The site posed a problem of mixed chemistry. Across its helices, loops and a strand, aliphatic and aromatic side chains lay among amides and charged groups, so a binder had to cover nonpolar surface without leaving polar atoms buried and unpaired. The target was a BolA/IbaG family iron-sulfur metabolism protein from Gammaproteobacteria, and the binder was a helical minibinder of 76 residues.

Target sequence: MDLAQLEAEMRSVLDAETVELQQDGNRLTVRVIAACFVGLNRVKRQQKVYAFLNDFIADGTLHAVSIKALAPEESI

Starting binder: SPFDLDEDRLVRRYARDPERALRAARRVARAARTPRDRRFVRRLKERTLVEFDRRGLWGEAPERIMPILARAILQQ

The two are predicted to dock like this:
């Protein structure tokens, strides 16, 4: 799993102002701030982020995922 | 029956004993064989995330529970 490539893909597809990825073995922490999250509940936000991670979850690369998906007004 | 598990029990169990909660999630994931079973797991995953959010536990969200349930859904 190429973190730089994943970050770039997420930033581009979500039009995100912030994408921060941290991997520790099979654990990934995701913090993403994007306008596309405005009006979405936590489940819908998780679904949008999981779309980038599903292949890595299915093949066993990732066993633990922590997601913080925020609208711009919710940051800070 | 592993399909007797609901989001309320899973979240409460996680708060008390995370490893027991993970074992319960793995049990339902392993038992999910049919499209109907996978629909149950998808609903459980969605409701579990909502329940963590409702209880104000999103900083404590089970980084390991969600991938277990997601993998069961994705492996068909």
């Amino acid at each position: 799993m190429d973190l730089a490539q994943l970050e770039a893909e997420m930033r581009s597809v979500l039009d995100a102002e912030t994408v921060e990825l941290q991997q520790d073995g099979n654990r990934l922490t995701v913090r993403v701030i994007a306008a596309c999250f405005v009006g979405l509940n936590r489940v819908k936000r998780q679904q949008k982020v999981y779309a980038f991670l599903n292949d890595f979850i299915a093949d066993g690369t990732l066993h633990a995922v922590s997601i913080k998906a925020l609208a711009p007004e919710e940051s800070i | 029956s592993p399909f007797d598990l609901d989001e309320d029990r899973l979240v409460r169990r996680y708060a008390r004993d995370p490893e027991r909660a993970l074992r319960a999630a793995r049990r339902v994931a392993r038992a999910a064989r049919t499209p109907r079973d996978r629909r149950f797991v998808r609903r459980l995953k969605e409701r579990t995330l909502v329940e963590f959010d409702r209880r104000g536990l999103w900083g404590e969200a089970p980084e390991r529970i969600m991938p277990i349930l997601a993998r069961a859904i994705l492996q068909q």

All structures and outcomes here were computed, and none was tested by experiment. A script chose the mutations and applied them to the parent sequence, meaning the best binder so far.

## Design 1: positions 49 and 63

The binder received tyrosine in place of Leu49 and leucine in place of Glu63. On helix 3, Leu49 had rested against target Val43 and Gln46. On helix 4, Glu63 had formed a salt bridge with target Arg27, touched Val65 and Ser66, and shared a backbone hydrogen bond with Val65.

The design was predicted to bind far worse and had no reliable pose. Added bulk at position 49 or lost charge at 63 could have been responsible.

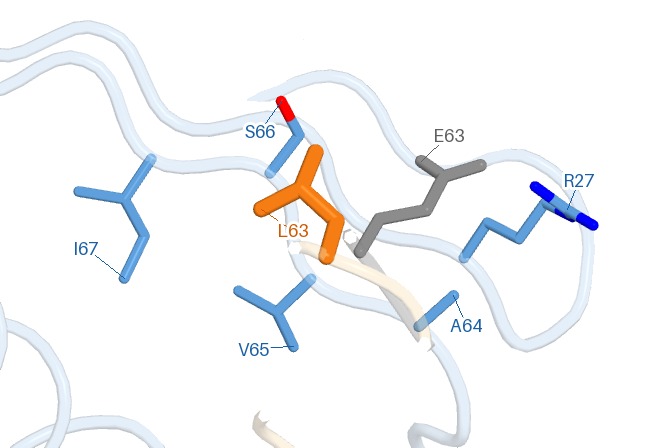
Leucine (orange) in place of Glu63 (gray), overlaid on the parent pose, with target Arg27 and Ala64 to Ile67 in blue. These views use one predicted model apiece and draw its polar contacts as dashes; some don't hold up in repeat predictions, and the text doesn't count them.

## Design 2: positions 61 and 64

Helix 4 took glutamine in place of Ala61, which had no steady target contact, and alanine in place of Arg64, which had grazed target Arg27, His63 and Ala64. The pair ranked far lower, and its placement became uncertain. Such faint contacts did not explain the loss.

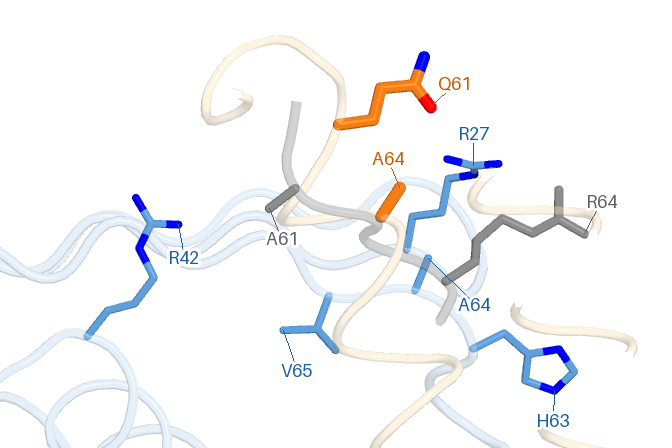
Glutamine in place of Ala61 and alanine in place of Arg64, overlaid on the parent pose near target Arg27, His63 and Ala64.

## Design 3: position 71

The only mutation was glutamine in place of Arg71, a helix 4 residue that had leaned on target Ile57. It was computed to be highly unfavorable, leaving no dependable binding geometry. Glutamine may have lacked the reach or charge that suited arginine to this spot.

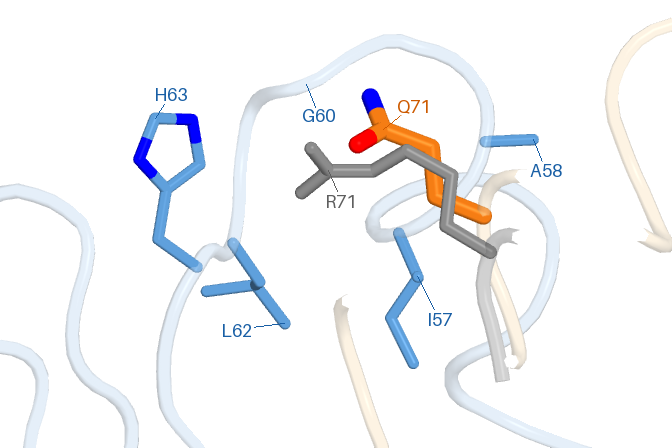
Glutamine in place of Arg71, beside target Ile57, Leu62 and His63.

## Design 4: position 71

Next came isoleucine in place of Arg71, at the same contact with target Ile57. The modelled interaction got much weaker, and the binder could not be placed with confidence. Hydrophobicity alone was apparently insufficient, perhaps because a short, branched chain could not extend as arginine did.

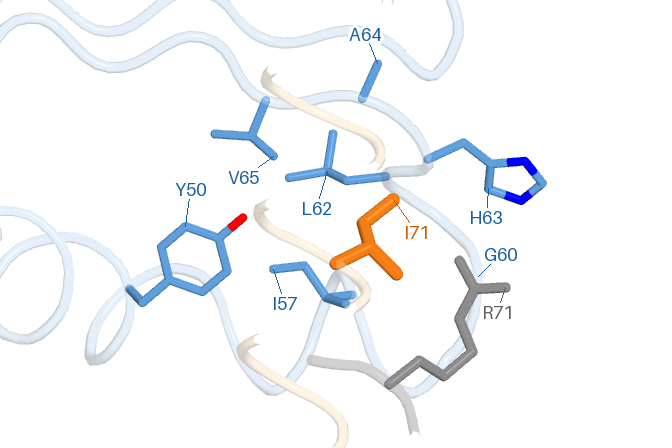
Isoleucine in place of Arg71, overlaid on the parent pose near target Tyr50, Ile57 and His63.

## Design 5: positions 66 and 74

This design put lysine in place of Met66 and phenylalanine in place of Leu74, both on helix 4. Met66 had brushed target Gln46 and Tyr50, while Leu74 had sat against target Asn54 and Ala58. Predicted binding was far worse, with no settled pose. Either a charge beside the target's aromatic ring or extra bulk against its helix might have interfered.

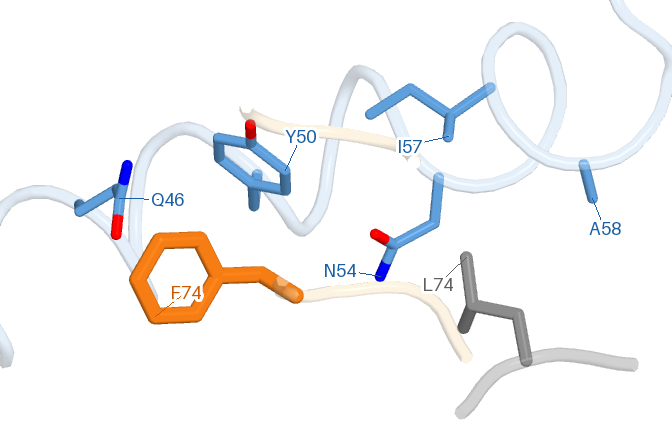
Phenylalanine in place of Leu74, overlaid on the parent pose near target Asn54, Ile57 and Ala58.

## Design 6: positions 45 and 63

Tyrosine in place of Lys45, on helix 3, accompanied lysine in place of Glu63. Lys45 had only just reached target Tyr50, whereas Glu63 had engaged target Arg27, Val65 and Ser66. The combination was predicted to be strongly deleterious and gave no trustworthy complex. Repulsion between the new lysine and target Arg27 was plausible, although the tyrosine could also have contributed.

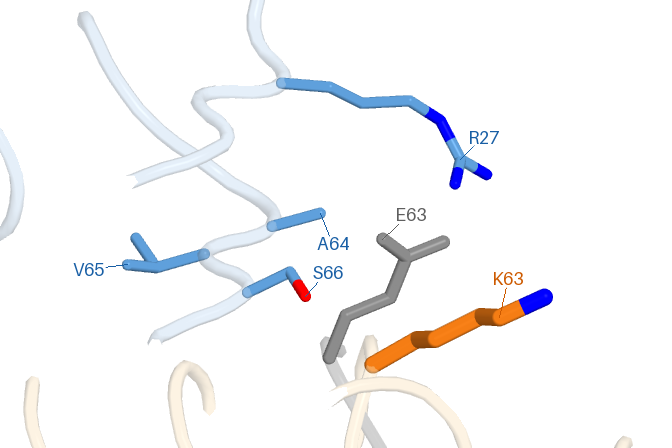
Lysine in place of Glu63, overlaid on the parent pose near target Arg27, Val65 and Ser66.

## Design 7: positions 63 and 64

Two neighbors changed, with alanine in place of Glu63 and proline in place of Arg64. The glutamate had lain along the target strand and paired with target Arg27, both of which the arginine had skimmed. The design ranked far lower, its pose unresolved. Alanine removed a carboxylate, and proline, which lacks a backbone amide hydrogen, may have disturbed helix 4.

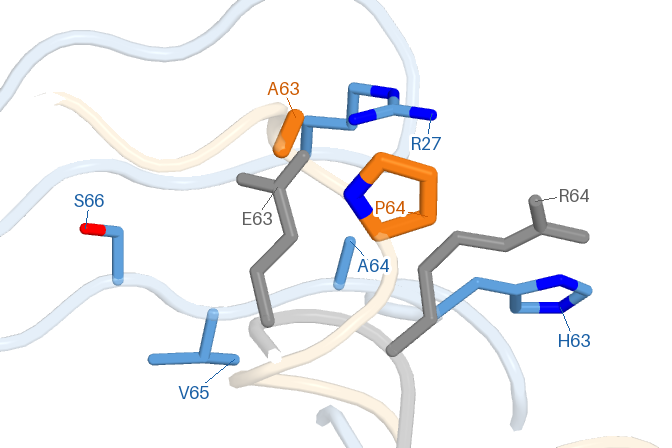
Alanine in place of Glu63 and proline in place of Arg64, overlaid on the parent pose near target Arg27 and His63 to Ser66.

## Design 8: positions 46 and 53

Helix 3 received glutamine in place of Glu46 and leucine in place of Asp53. Glu46 had lightly touched target Val43, and Asp53 had lain against target Arg42 in a salt bridge. The modelled interaction became far weaker, with no reliable arrangement of the chains. Losing the ion pair was a likely cause, though it was not tested alone.

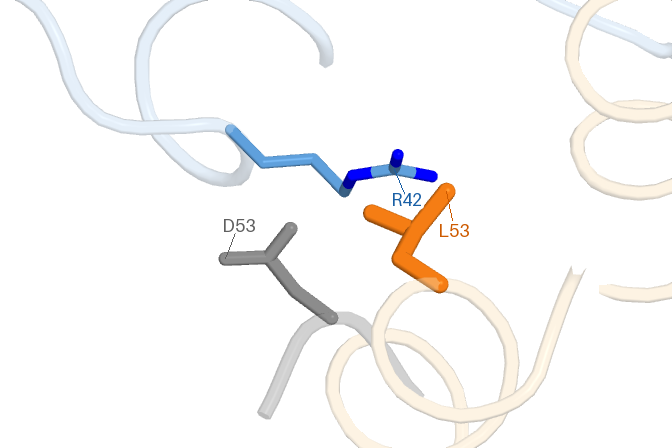
Leucine in place of Asp53, overlaid on the parent pose beside target Arg42.

## Design 9: position 49

Alanine in place of Leu49 shortened the side chain that had met target Val43 and Gln46. This was computed to be very unfavorable, and no clear pose emerged. Together with the tyrosine in design 1, it suggested that the starting interface preferred a medium-sized aliphatic residue here.

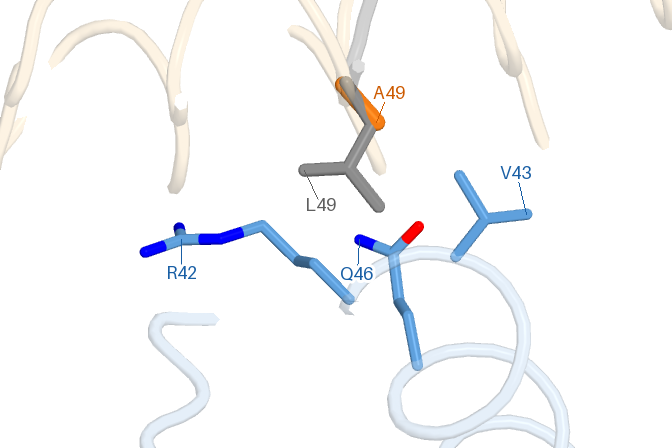
Alanine in place of Leu49, overlaid on the parent pose near target Arg42, Val43 and Gln46.

## Design 10: positions 46 and 70

Aspartate was introduced in place of both Glu46, which had grazed target Val43, and Ala70, which had pressed against target Tyr50 from helix 4. The binder was predicted to bind much worse and lacked a dependable placement. A carboxylate would probably be costly to bury against the ring, but shortening residue 46 may also have mattered.

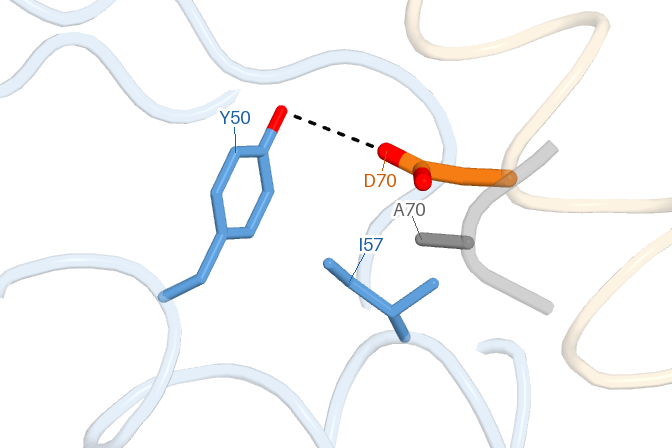
Aspartate in place of Ala70, with target Tyr50 and Ile57.

## Design 11: positions 64 and 75

Alanine in place of Arg64 was paired with asparagine in place of Gln75, in the binder's terminal loop. Both had made marginal contacts, the arginine with target Arg27, His63 and Ala64, and the glutamine with target Ala58.

The design ranked far lower, with an uncertain pose, so the starting binder remained the parent sequence. The mutation shared with design 2 suggested a role for Arg64, but neither design isolated it.

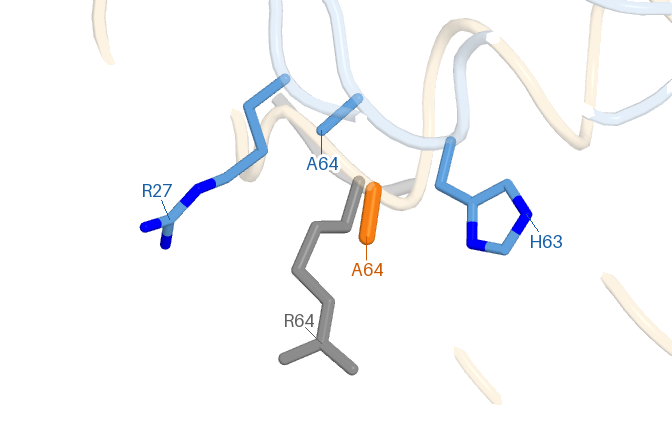
Alanine in place of Arg64, with target Arg27, His63 and Ala64.

## Design 12: position 67

Helix 4 took phenylalanine in place of Pro67, which had rested on target His63 and Ala64. The design was predicted to bind better and became the parent sequence.

Phe67 kept those contacts and also reached target Ile57, Leu62 and Val65. The ring probably covered a nonpolar patch that proline could not span, and removing proline may have steadied the helix. Binder Trp58 gained contact with target Gln46. Binder Glu63 exchanged its salt bridge to target Arg27 and backbone bond to Val65 for a hydrogen bond to the backbone of target Ile67.

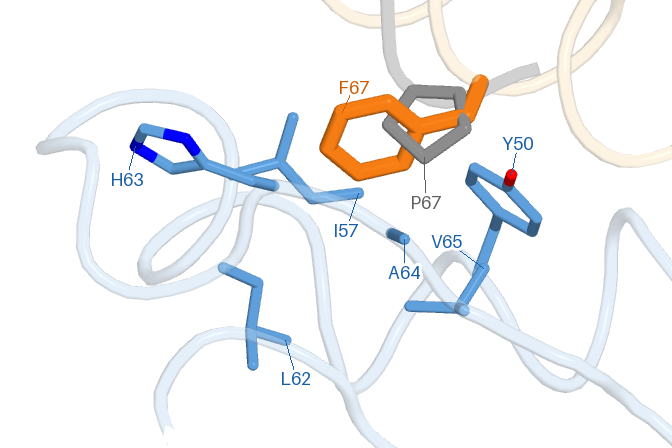
Phenylalanine in place of Pro67, among target Tyr50, Ile57 and Leu62 to Val65.

## Design 13: position 71

With Phe67 carried forward, the binder received lysine in place of Arg71, which still lay against target Ile57. The mutation was predicted to be deleterious. Lysine scarcely reached Ile57, and binder Trp58 lost target Gln46. Since the charge was preserved, arginine's length and flat guanidinium group seemed important, consistent with the glutamine and isoleucine results.

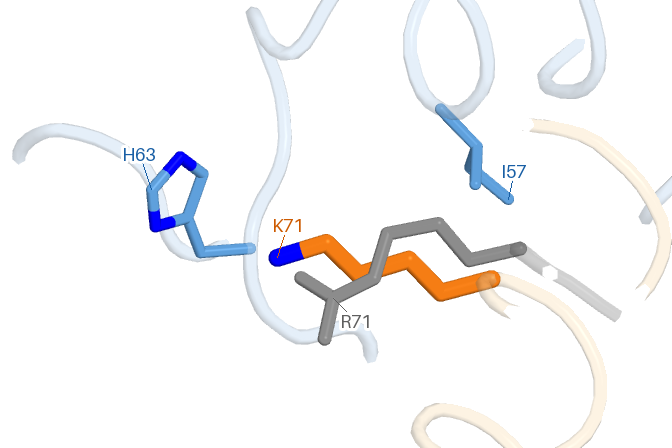
Lysine in place of Arg71, with target Ile57 and His63.

## Design 14: positions 50 and 53

Methionine in place of Val50 came with glutamate in place of Asp53, both on helix 3. Val50 had touched target Val43, and Asp53 had held its salt bridge with target Arg42. The modelled interaction got weaker.

Met50 still met Val43, but Glu53 made only a hydrogen bond to the backbone of Arg42, and binder Trp58 parted from target Gln46. The longer acid may have been poorly positioned for the ion pair, though methionine's share was unknown.

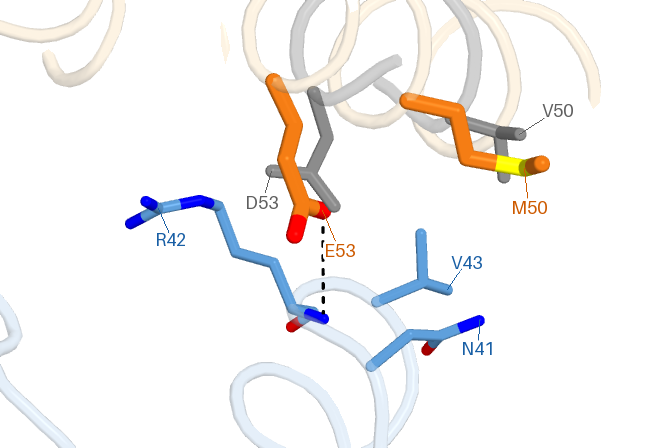
Methionine in place of Val50 and glutamate in place of Asp53, with target Asn41, Arg42 and Val43.

## Design 15: position 74

Phenylalanine in place of Leu74 was now tried alone. In this parent sequence, the leucine had contacted target Asn54 and Ile57. The design ranked lower.

Phe74 touched target Asn54 and Ala58. Binder Asp53 gained target Val43 but lost its salt bridge, while binder Trp58 lost target Gln46 and binder Glu63 lost its bond to target Ile67. The larger ring may have shifted the whole binder.

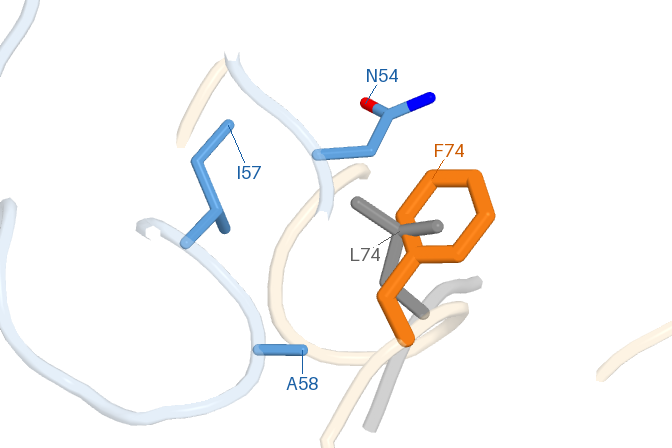
Phenylalanine in place of Leu74, with target Asn54, Ile57 and Ala58.

## Design 16: position 10

Helix 1 received alanine in place of Leu10, which had no persistent contact with the target. The mutation was predicted to be beneficial and joined Phe67 in the parent sequence. Ala10 also stayed off the interface, while binder Trp58 gained target Val43 and binder Gln75 lost target Ala58. These small shifts did not clearly explain the result.

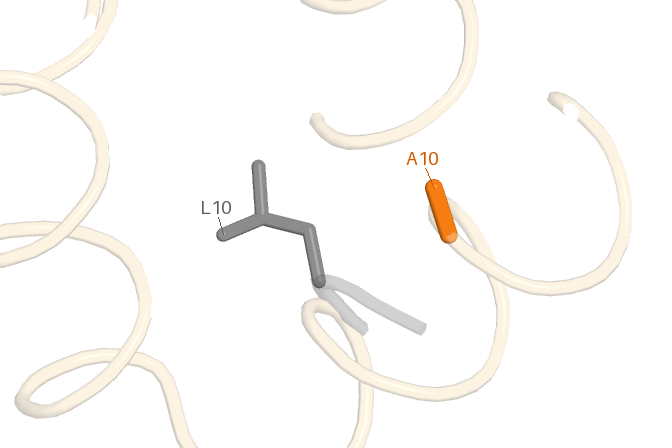
Alanine in place of Leu10, with the earlier binder overlaid on the new pose and no target residue close enough to draw.

## Design 17: positions 28 and 45

The mutations were leucine in place of Val28, on helix 2, and phenylalanine in place of Lys45, on helix 3. Neither old residue had steadily touched the target in this parent sequence. The design was predicted to bind far better, and both mutations were kept.

Neither new residue made steady target contact, so direct interactions did not explain the gain. One or both may have improved packing among the binder's own helices.

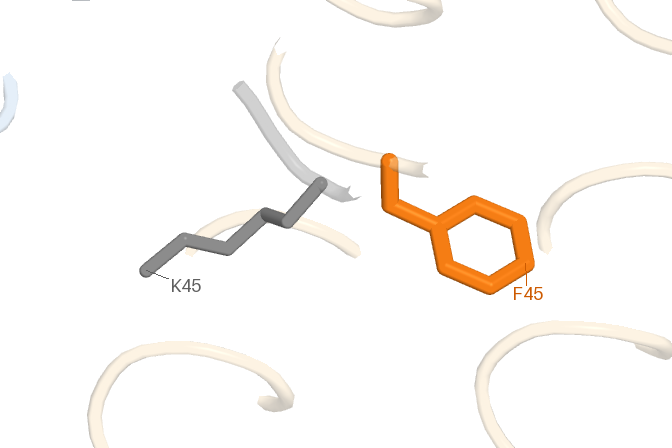
Phenylalanine in place of Lys45, with no target residue near enough to show.

## What the target asked of a binder

Design 17 was the best overall, ranking far higher than the start with a confidently predicted interface. It carried Ala10, Leu28, Phe45 and Phe67.

Final binder: SPFDLDEDRAVRRYARDPERALRAARRLARAARTPRDRRFVRRLFERTLVEFDRRGLWGEAPERIMFILARAILQQ

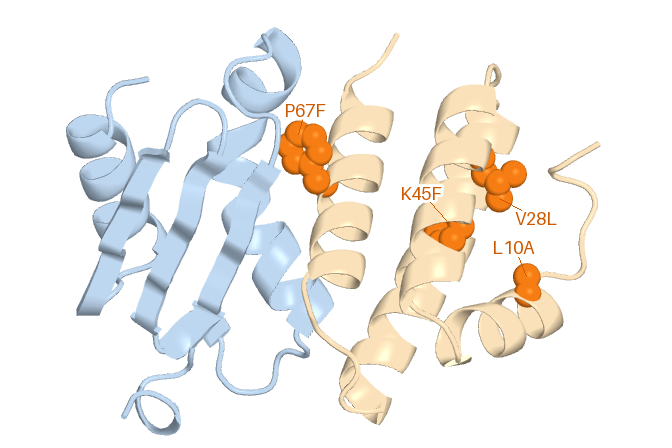
The final complex, with the target pale blue, the binder pale orange and side chains that differ from the start as orange spheres.

The predictions favored a largely nonpolar face on helix 4, centered on an aromatic residue at position 67. Phe67 covered target Tyr50, Ile57 and Leu62 to Val65, and made a backbone hydrogen bond to Tyr50. Around it, the binder's small Ala70 met target Tyr50, flexible Met66 met target Gln46 and Tyr50, long Arg71 reached target Ile57, and aliphatic Leu74 fitted against target Asn54, Ile57 and Ala58.

Acidic binder residues supplied polar contacts. Asp53 paired with target Arg42, Glu46 hydrogen-bonded to target Gln47, and Glu63 bonded to target Ser66 and the Ile67 backbone. Binder Val50 covered target Val43, as did the loop residue Trp58, which also touched target Arg42 and Gln46.

The predictions disfavored glutamine, isoleucine or lysine at binder position 71, phenylalanine at 74 and, in the starting binder, alanine at 49. They also argued against replacing Asp53, Glu63 or Arg64, or adding charge at 66 or 70, although that evidence came only from paired mutations. Finally, they favored some changes away from the interface, which may have helped the binder hold its contact residues in place.